# Nanobody mutations against an archaeal RelE/StbE toxin

The target, an archaeal RelE/StbE family mRNA interferase toxin: MSYTARLSKSFIKSVKVFPKDVKERIAESVKEILSNPYSGVQLVGGLKGFWKKRIGKYRIVYEIDEDNKLVLFLDVGLRSKIYSRMKR

The starting nanobody: EVQLQESGGGLVQAGGSLRLSCAASGSIGSDYYMGWYRQAPGKQREVVAVILSDGRTNYVDSVKGRFTISRDNAKNTVYLQMNSLKPEDTAVYYCNVILFGGGLSQEWGKGTLVTVSS

Predicted complex (target, then binder):
Amino acid sequence: MSYTARLSKSFIKSVKVFPKDVKERIAESVKEILSNPYSGVQLVGGLKGFWKKRIGKYRIVYEIDEDNKLVLFLDVGLRSKIYSRMKR
Amino acid sequence: EVQLQESGGGLVQAGGSLRLSCAASGSIGSDYYMGWYRQAPGKQREVVAVILSDGRTNYVDSVKGRFTISRDNAKNTVYLQMNSLKPEDTAVYYCNVILFGGGLSQEWGKGTLVTVSS
């Protein structure tokens, strides 16, 4: 059973600045998440309810709307910076 | 670049039917989701139905059994057959495509209004 995706404006903006090969790796990871969103790691604390998945040094952050079989892709970027961007 | 154009919206009585069309121009490649979303006044845009390039489909629970998404590959067109319409189906319906090849991208149509009256 496949989930559908919604790509937030923030996520698209973040993807846009990557080199082509990184964009393709992100696209592959999005498809993997859509096939099994619960395979990621659930975040805690101030980011409770969000999920992440690793792509080398980068992280994709997303939410799961199980009722609608929908994954909302929120942001992607360097591990060291992505969580501070999301707190805004 | 892909452009999407919706058609088929209008005013219909509750219990009636409408068929929405979304024509894609340009190359959509071999690896994509296409789908229908809707937005009622004052509400967030929500998913309705999605079809993959291989024909698999997915629906939000509120439309299962009433709506059917389908595709005509020869025309690069996706349809939403909407039966047993209810006033709560009133919304602007948007076509969407997510392209996975070539580094992930997304395009939206301009939307088509569906009004369901009692």

The site spans the target's Thr4–Leu7 strand, a helical surface including Phe11, Ala27, Val30, Lys31 and Leu34, and the stretch around Asn68. Numbering is sequential along each chain. All structures and binding outcomes here are computed, and none is measured. Each mutant is built on and compared with the incumbent, the best design so far.

## Val50→Ser/Gly103→Glu

Is binding gained or reduced with Val50→Ser/Gly103→Glu?

Prediction: Reduced. In the incumbent, Val50 of CDR2 rests against target Thr4, and Gly103 of CDR3 grazes target Lys23 and Glu24. The mutant has no reliable pose. Lost packing or a constrained loop could be responsible.

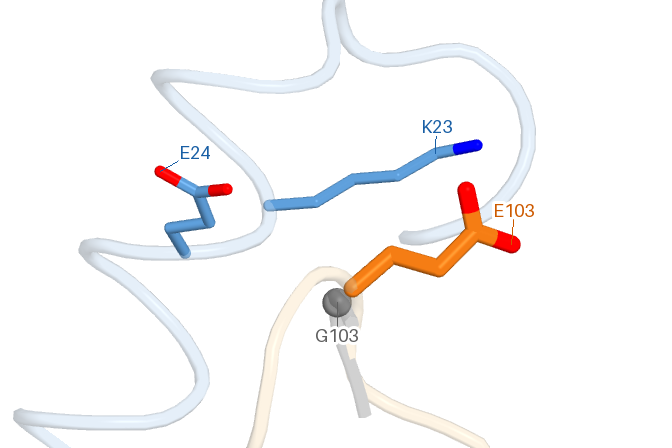
Gly103→Glu near Lys23 and Glu24, with the old side chain gray, the new one orange and target residues blue. Throughout, dashed lines are the polar contacts of just the one model drawn; the text goes by what most predictions agree on, which may be fewer bonds.

## Ile98→Tyr/Gly103→Gln

Is binding to the target worse or better with Ile98→Tyr/Gly103→Gln?

Prediction: Much worse. Ile98 of CDR3 lies against target Ala5 and Leu7, where a large ring may not fit. The mutant's placement is uncertain, and losing Gly103 could also matter.

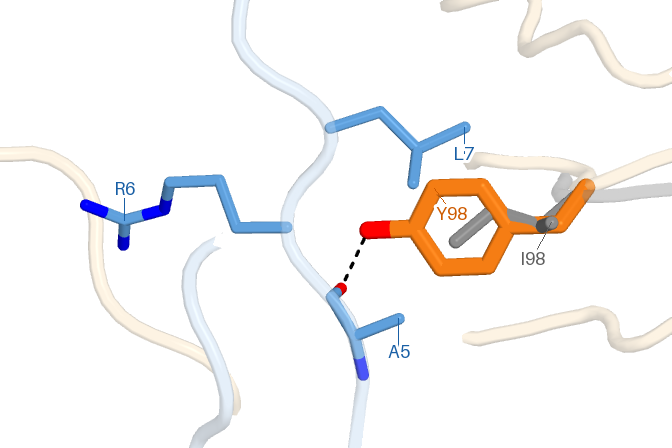
Ile98→Tyr beside target Ala5, Arg6 and Leu7.

## Ile98→Leu/Leu104→Phe

What does Ile98→Leu/Leu104→Phe do to the interaction?

Prediction: It loosens it greatly. Leu104 of CDR3 nestles among target Leu7, Phe11 and Ala27. Both replacements are hydrophobic, yet no dependable pose emerges, suggesting that shape matters too.

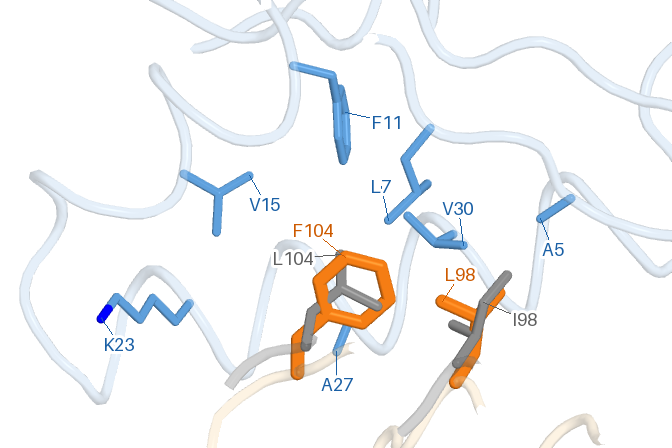
Ile98→Leu and Leu104→Phe among target Ala5, Leu7, Phe11 and Ala27.

## Asp31→Leu/Ile98→Leu

Does Asp31→Leu/Ile98→Leu compromise binding relative to the incumbent?

Prediction: Yes, severely. Asp31 of CDR1 forms a salt bridge with target Lys31, which leucine cannot do. The mutant cannot be placed reliably, and Leu98 may share the responsibility.

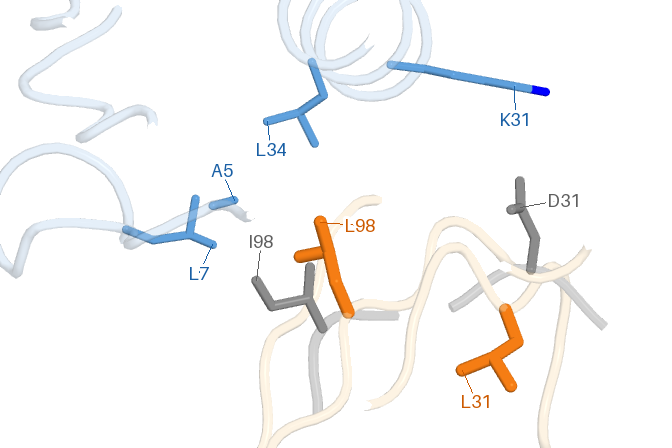
Asp31→Leu and Ile98→Leu near target Lys31, Ala5 and Leu7.

## Arg56→Lys/Ile98→Leu

Does the nanobody bind better with Arg56→Lys/Ile98→Leu?

Prediction: No, about the same, so the incumbent stays. CDR2 position 56 loses its hydrogen bond to target Ser2. Leu98 keeps isoleucine's contacts with target Ala5 and Leu7, and binder Gln106 gains a hydrogen bond to the Ala5 backbone. Leu98 can thus be tolerated, casting suspicion on its earlier partner mutations.

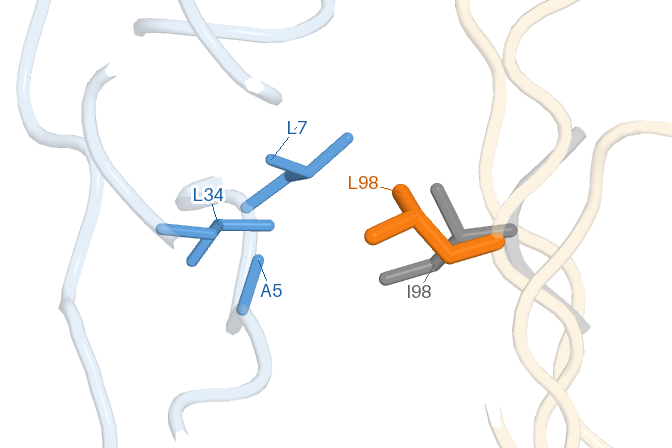
Ile98→Leu beside target Ala5, Leu7 and Leu34.

## Arg56→Gln/Leu104→Asp

Is binding gained or reduced with Arg56→Gln/Leu104→Asp?

Prediction: Sharply reduced, with no trustworthy pose. Arg56's bond to target Ser2 seemed dispensable in the previous mutant. The likelier cost is putting a charge into the nonpolar patch that Leu104 fills.

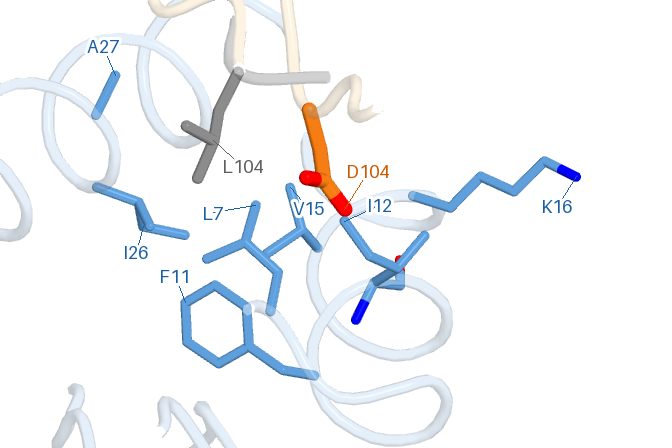
Leu104→Asp, overlaid on the earlier pose, near target Leu7, Phe11 and Ala27.

## Asn58→Thr/Ile98→Phe

Is binding worse or better with Asn58→Thr/Ile98→Phe?

Prediction: Worse, and the pose is uncertain. Asn58 of CDR2 hydrogen-bonds to the target's Ser2 backbone, which the shorter threonine may not reach. Phe98, like tyrosine, may crowd the target strand.

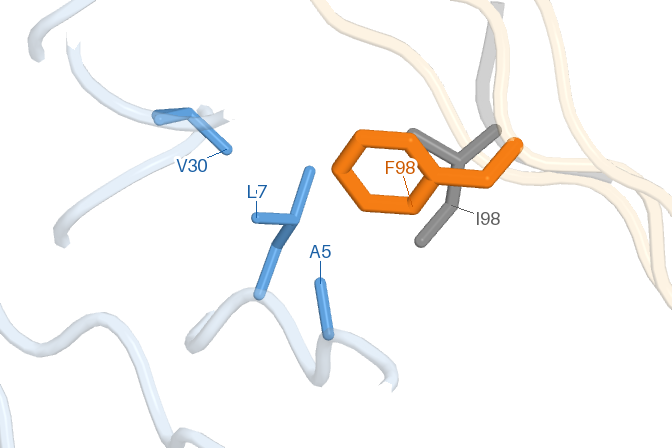
Ile98→Phe near target Ala5, Leu7 and Val30.

## Arg56→Met/Gly103→Pro

What does Arg56→Met/Gly103→Pro do to the interaction?

Prediction: It loosens it markedly, leaving no clear placement. Methionine gives up arginine's hydrogen bond to target Ser2. Proline stiffens the backbone and could dislodge the neighbouring binder Leu104.

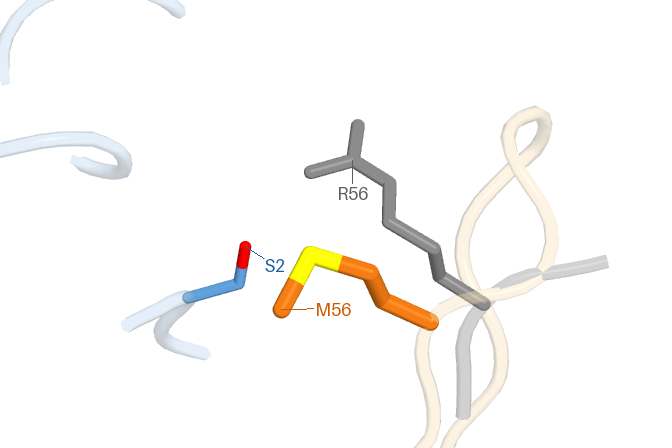
Arg56→Met beside target Ser2.

## Tyr33→Phe/Asn58→His

Does Tyr33→Phe/Asn58→His compromise binding relative to the incumbent?

Prediction: No, it is an improvement, and this mutant becomes the incumbent. In CDR1, Phe33 keeps tyrosine's contact with target Leu34 but loses the Thr4 contact and the hydrogen bond to the Tyr3 backbone. His58 trades asparagine's bond to Ser2 for one to the target's Asn68 backbone, and leans on Thr4 and Lys69. Binder Gln106 also gains contact with target Ile12. Histidine's broader reach may explain the gain, though neither mutation is tested alone.

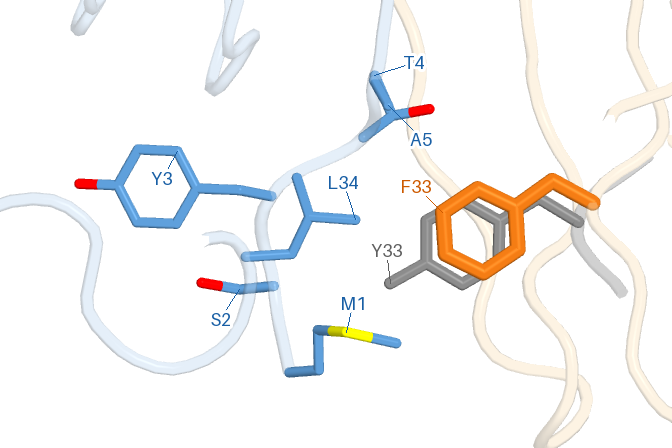
Tyr33→Phe near target Tyr3, Thr4 and Leu34.

## Ser30→Asp/Asp31→Asn

Does the nanobody bind better with Ser30→Asp/Asp31→Asn?

Prediction: No, much worse, with no reliable pose. Ser30 of CDR1 has no lasting target contact. Asp31 pairs with target Lys31 but also sits near the like-charged Glu28. Asparagine gives up the salt bridge, while Asp30 adds a negative charge nearby; their effects cannot be separated.

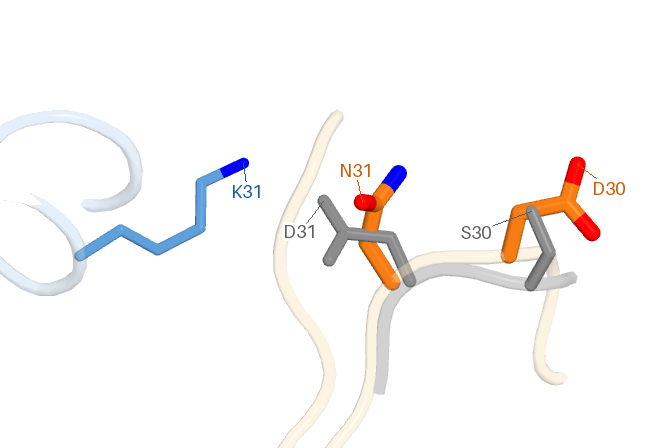
Ser30→Asp and Asp31→Asn, overlaid on the earlier pose, near target Lys31.

## Asp31→Asn/Ser105→Thr

Is binding gained or reduced with Asp31→Asn/Ser105→Thr?

Prediction: Greatly reduced, and the placement is unresolved. The charge pairing with target Lys31 is again removed. Ser105 of CDR3 makes no steady contact, but a branched threonine might disturb the binder's Leu104 and Gln106 on either side.

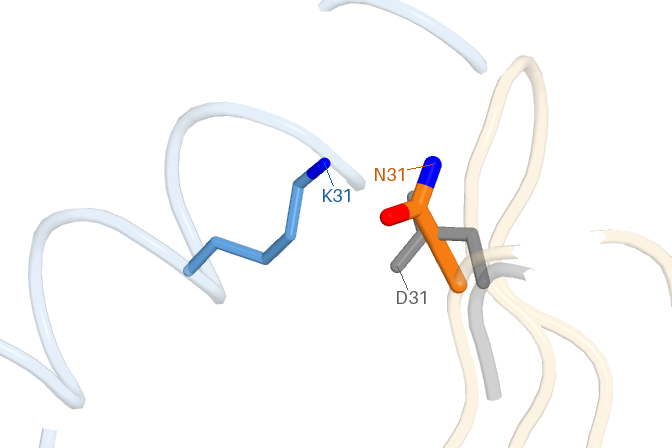
Asp31→Asn, overlaid on the earlier pose, beside target Lys31.

## Phe100→Trp/Gln106→Leu

Is binding worse or better with Phe100→Trp/Gln106→Leu?

Prediction: Far worse, with no dependable pose. In CDR3, Phe100 lies on target Val30 and Lys31, while Gln106 hydrogen-bonds to the Leu7 backbone and touches Leu7 and Ile12. Tryptophan may be too bulky, and leucine's side chain cannot hydrogen-bond.

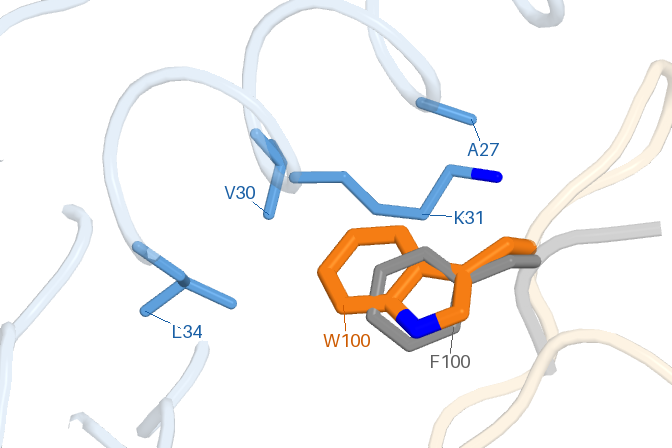
Phe100→Trp, overlaid on the earlier pose, near target Val30 and Lys31.

## Asp31→Asn/Leu52→Asn

What does Asp31→Asn/Leu52→Asn do to the interaction?

Prediction: It tightens it, making this the new incumbent. Asn31 replaces the salt bridge to target Lys31 with a hydrogen bond and carries no charge to repel Glu28. In CDR2, Leu52 only brushes target Met1, Tyr3 and Thr4, and Asn52 makes no stable contact. Framework Tyr37 gains packing against target Arg6.

Asn31 also appears in two much poorer mutants, so its partner mutation seems to matter. The contacts do not explain why.

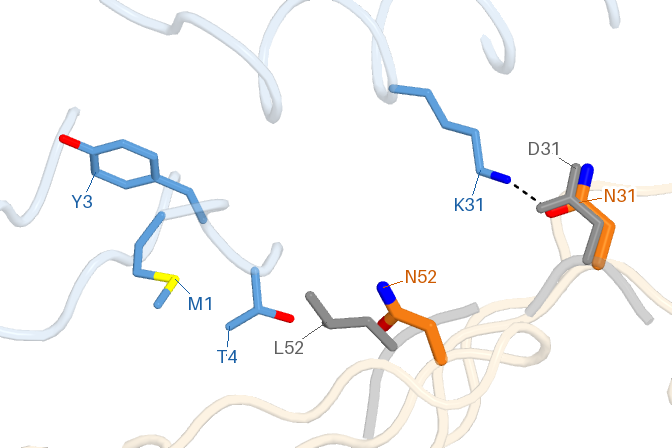
Asp31→Asn and Leu52→Asn near target Lys31, Met1, Tyr3 and Thr4.

## Gly103→Ser/Leu104→Arg

Does Gly103→Ser/Leu104→Arg compromise binding relative to the incumbent?

Prediction: Yes, badly, and no convincing pose remains. Gly103 merely skims target Lys23, but Leu104 fits against Leu7, Phe11 and Ala27. A long, charged arginine probably suits that nonpolar patch poorly.

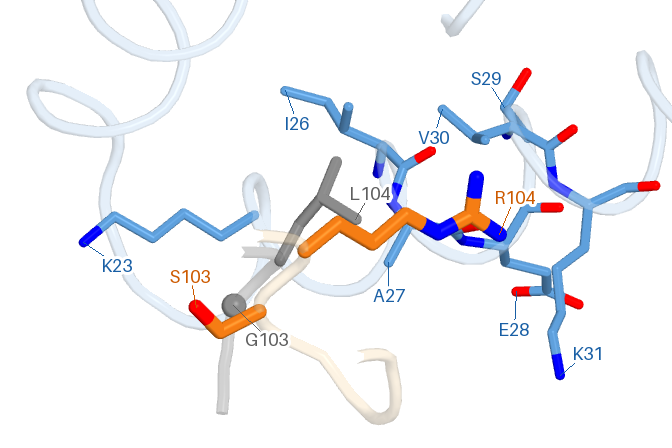
Gly103→Ser and Leu104→Arg, overlaid on the earlier pose, near target Lys23, Ala27 and Val30.

## Asn31→Asp/Gln106→Glu

Does the nanobody bind better with Asn31→Asp/Gln106→Glu?

Prediction: No, far worse. Asp31 restores the salt bridge to target Lys31. Glu106 still touches target Leu7 but loses the backbone hydrogen bond and the Ile12 contact. Glutamate lacks glutamine's hydrogen-bond donor, a plausible cause, although Asp31 may contribute.

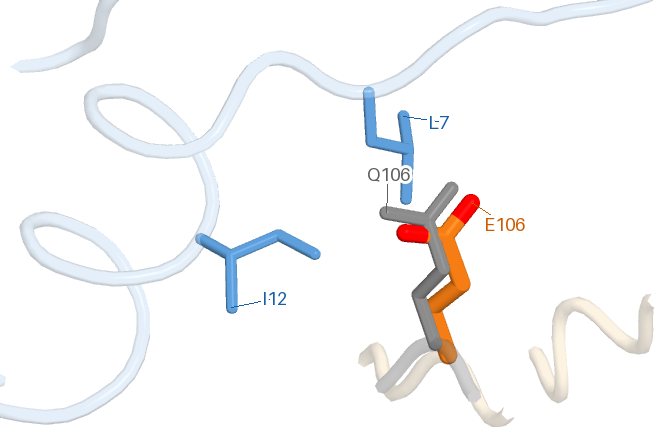
Gln106→Glu beside target Leu7 and Ile12.

## Asn31→Tyr/Leu104→Gln

Is binding gained or reduced with Asn31→Tyr/Leu104→Gln?

Prediction: Strongly reduced, with the pose in doubt. A bulky tyrosine may not preserve Asn31's hydrogen bond to target Lys31. Glutamine, though uncharged, brings a polar group into Leu104's hydrophobic seat.

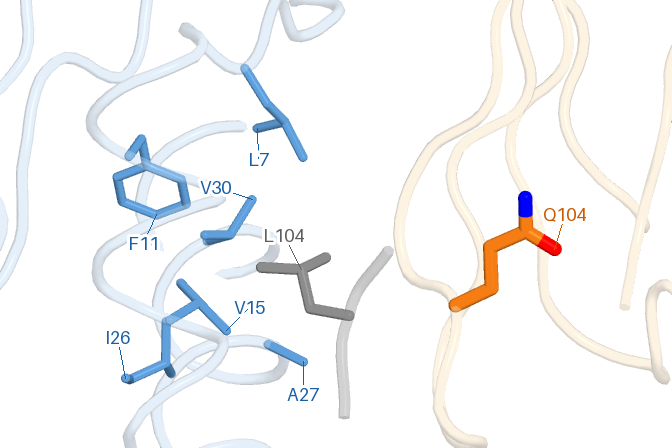
Leu104→Gln, overlaid on the earlier pose, near target Leu7, Phe11 and Ala27.

## The final design

The best design carries Asp31→Asn/Tyr33→Phe/Leu52→Asn/Asn58→His. It is predicted to bind far better than the start, with moderate confidence in the modelled interface.

Its sequence: EVQLQESGGGLVQAGGSLRLSCAASGSIGSNYFMGWYRQAPGKQREVVAVINSDGRTHYVDSVKGRFTISRDNAKNTVYLQMNSLKPEDTAVYYCNVILFGGGLSQEWGKGTLVTVSS

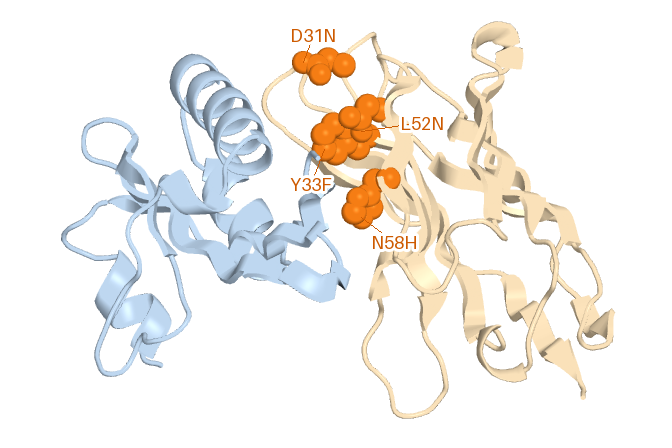
The final complex, target pale blue and binder pale orange, with the mutated side chains as orange spheres.

## What this target wants

The predictions favor a closely fitting hydrophobic CDR3: Ile98 (leucine can serve) on target Ala5 and Leu7, Phe100 on Val30 and Lys31, and Leu104 among Leu7, Phe11 and Ala27. Backbone hydrogen bonds secure the target strand, from binder Gln106 to Leu7 and Tyr37 to Ala5, while the backbone of binder Arg45 bonds to target Arg6.

Around this core, the favored design places a small polar residue at 31 against target Lys31, Phe33 on Leu34, Val50 on Thr4, and His58 by Asn68 and Lys69. A salt bridge to Lys31 appears optional.

The predictions disfavor aromatic rings at binder position 98, a larger ring at 100, and replacing Gly103, Leu104 or Gln106. Every mutation comes paired with another, so these single-position lessons remain inferences.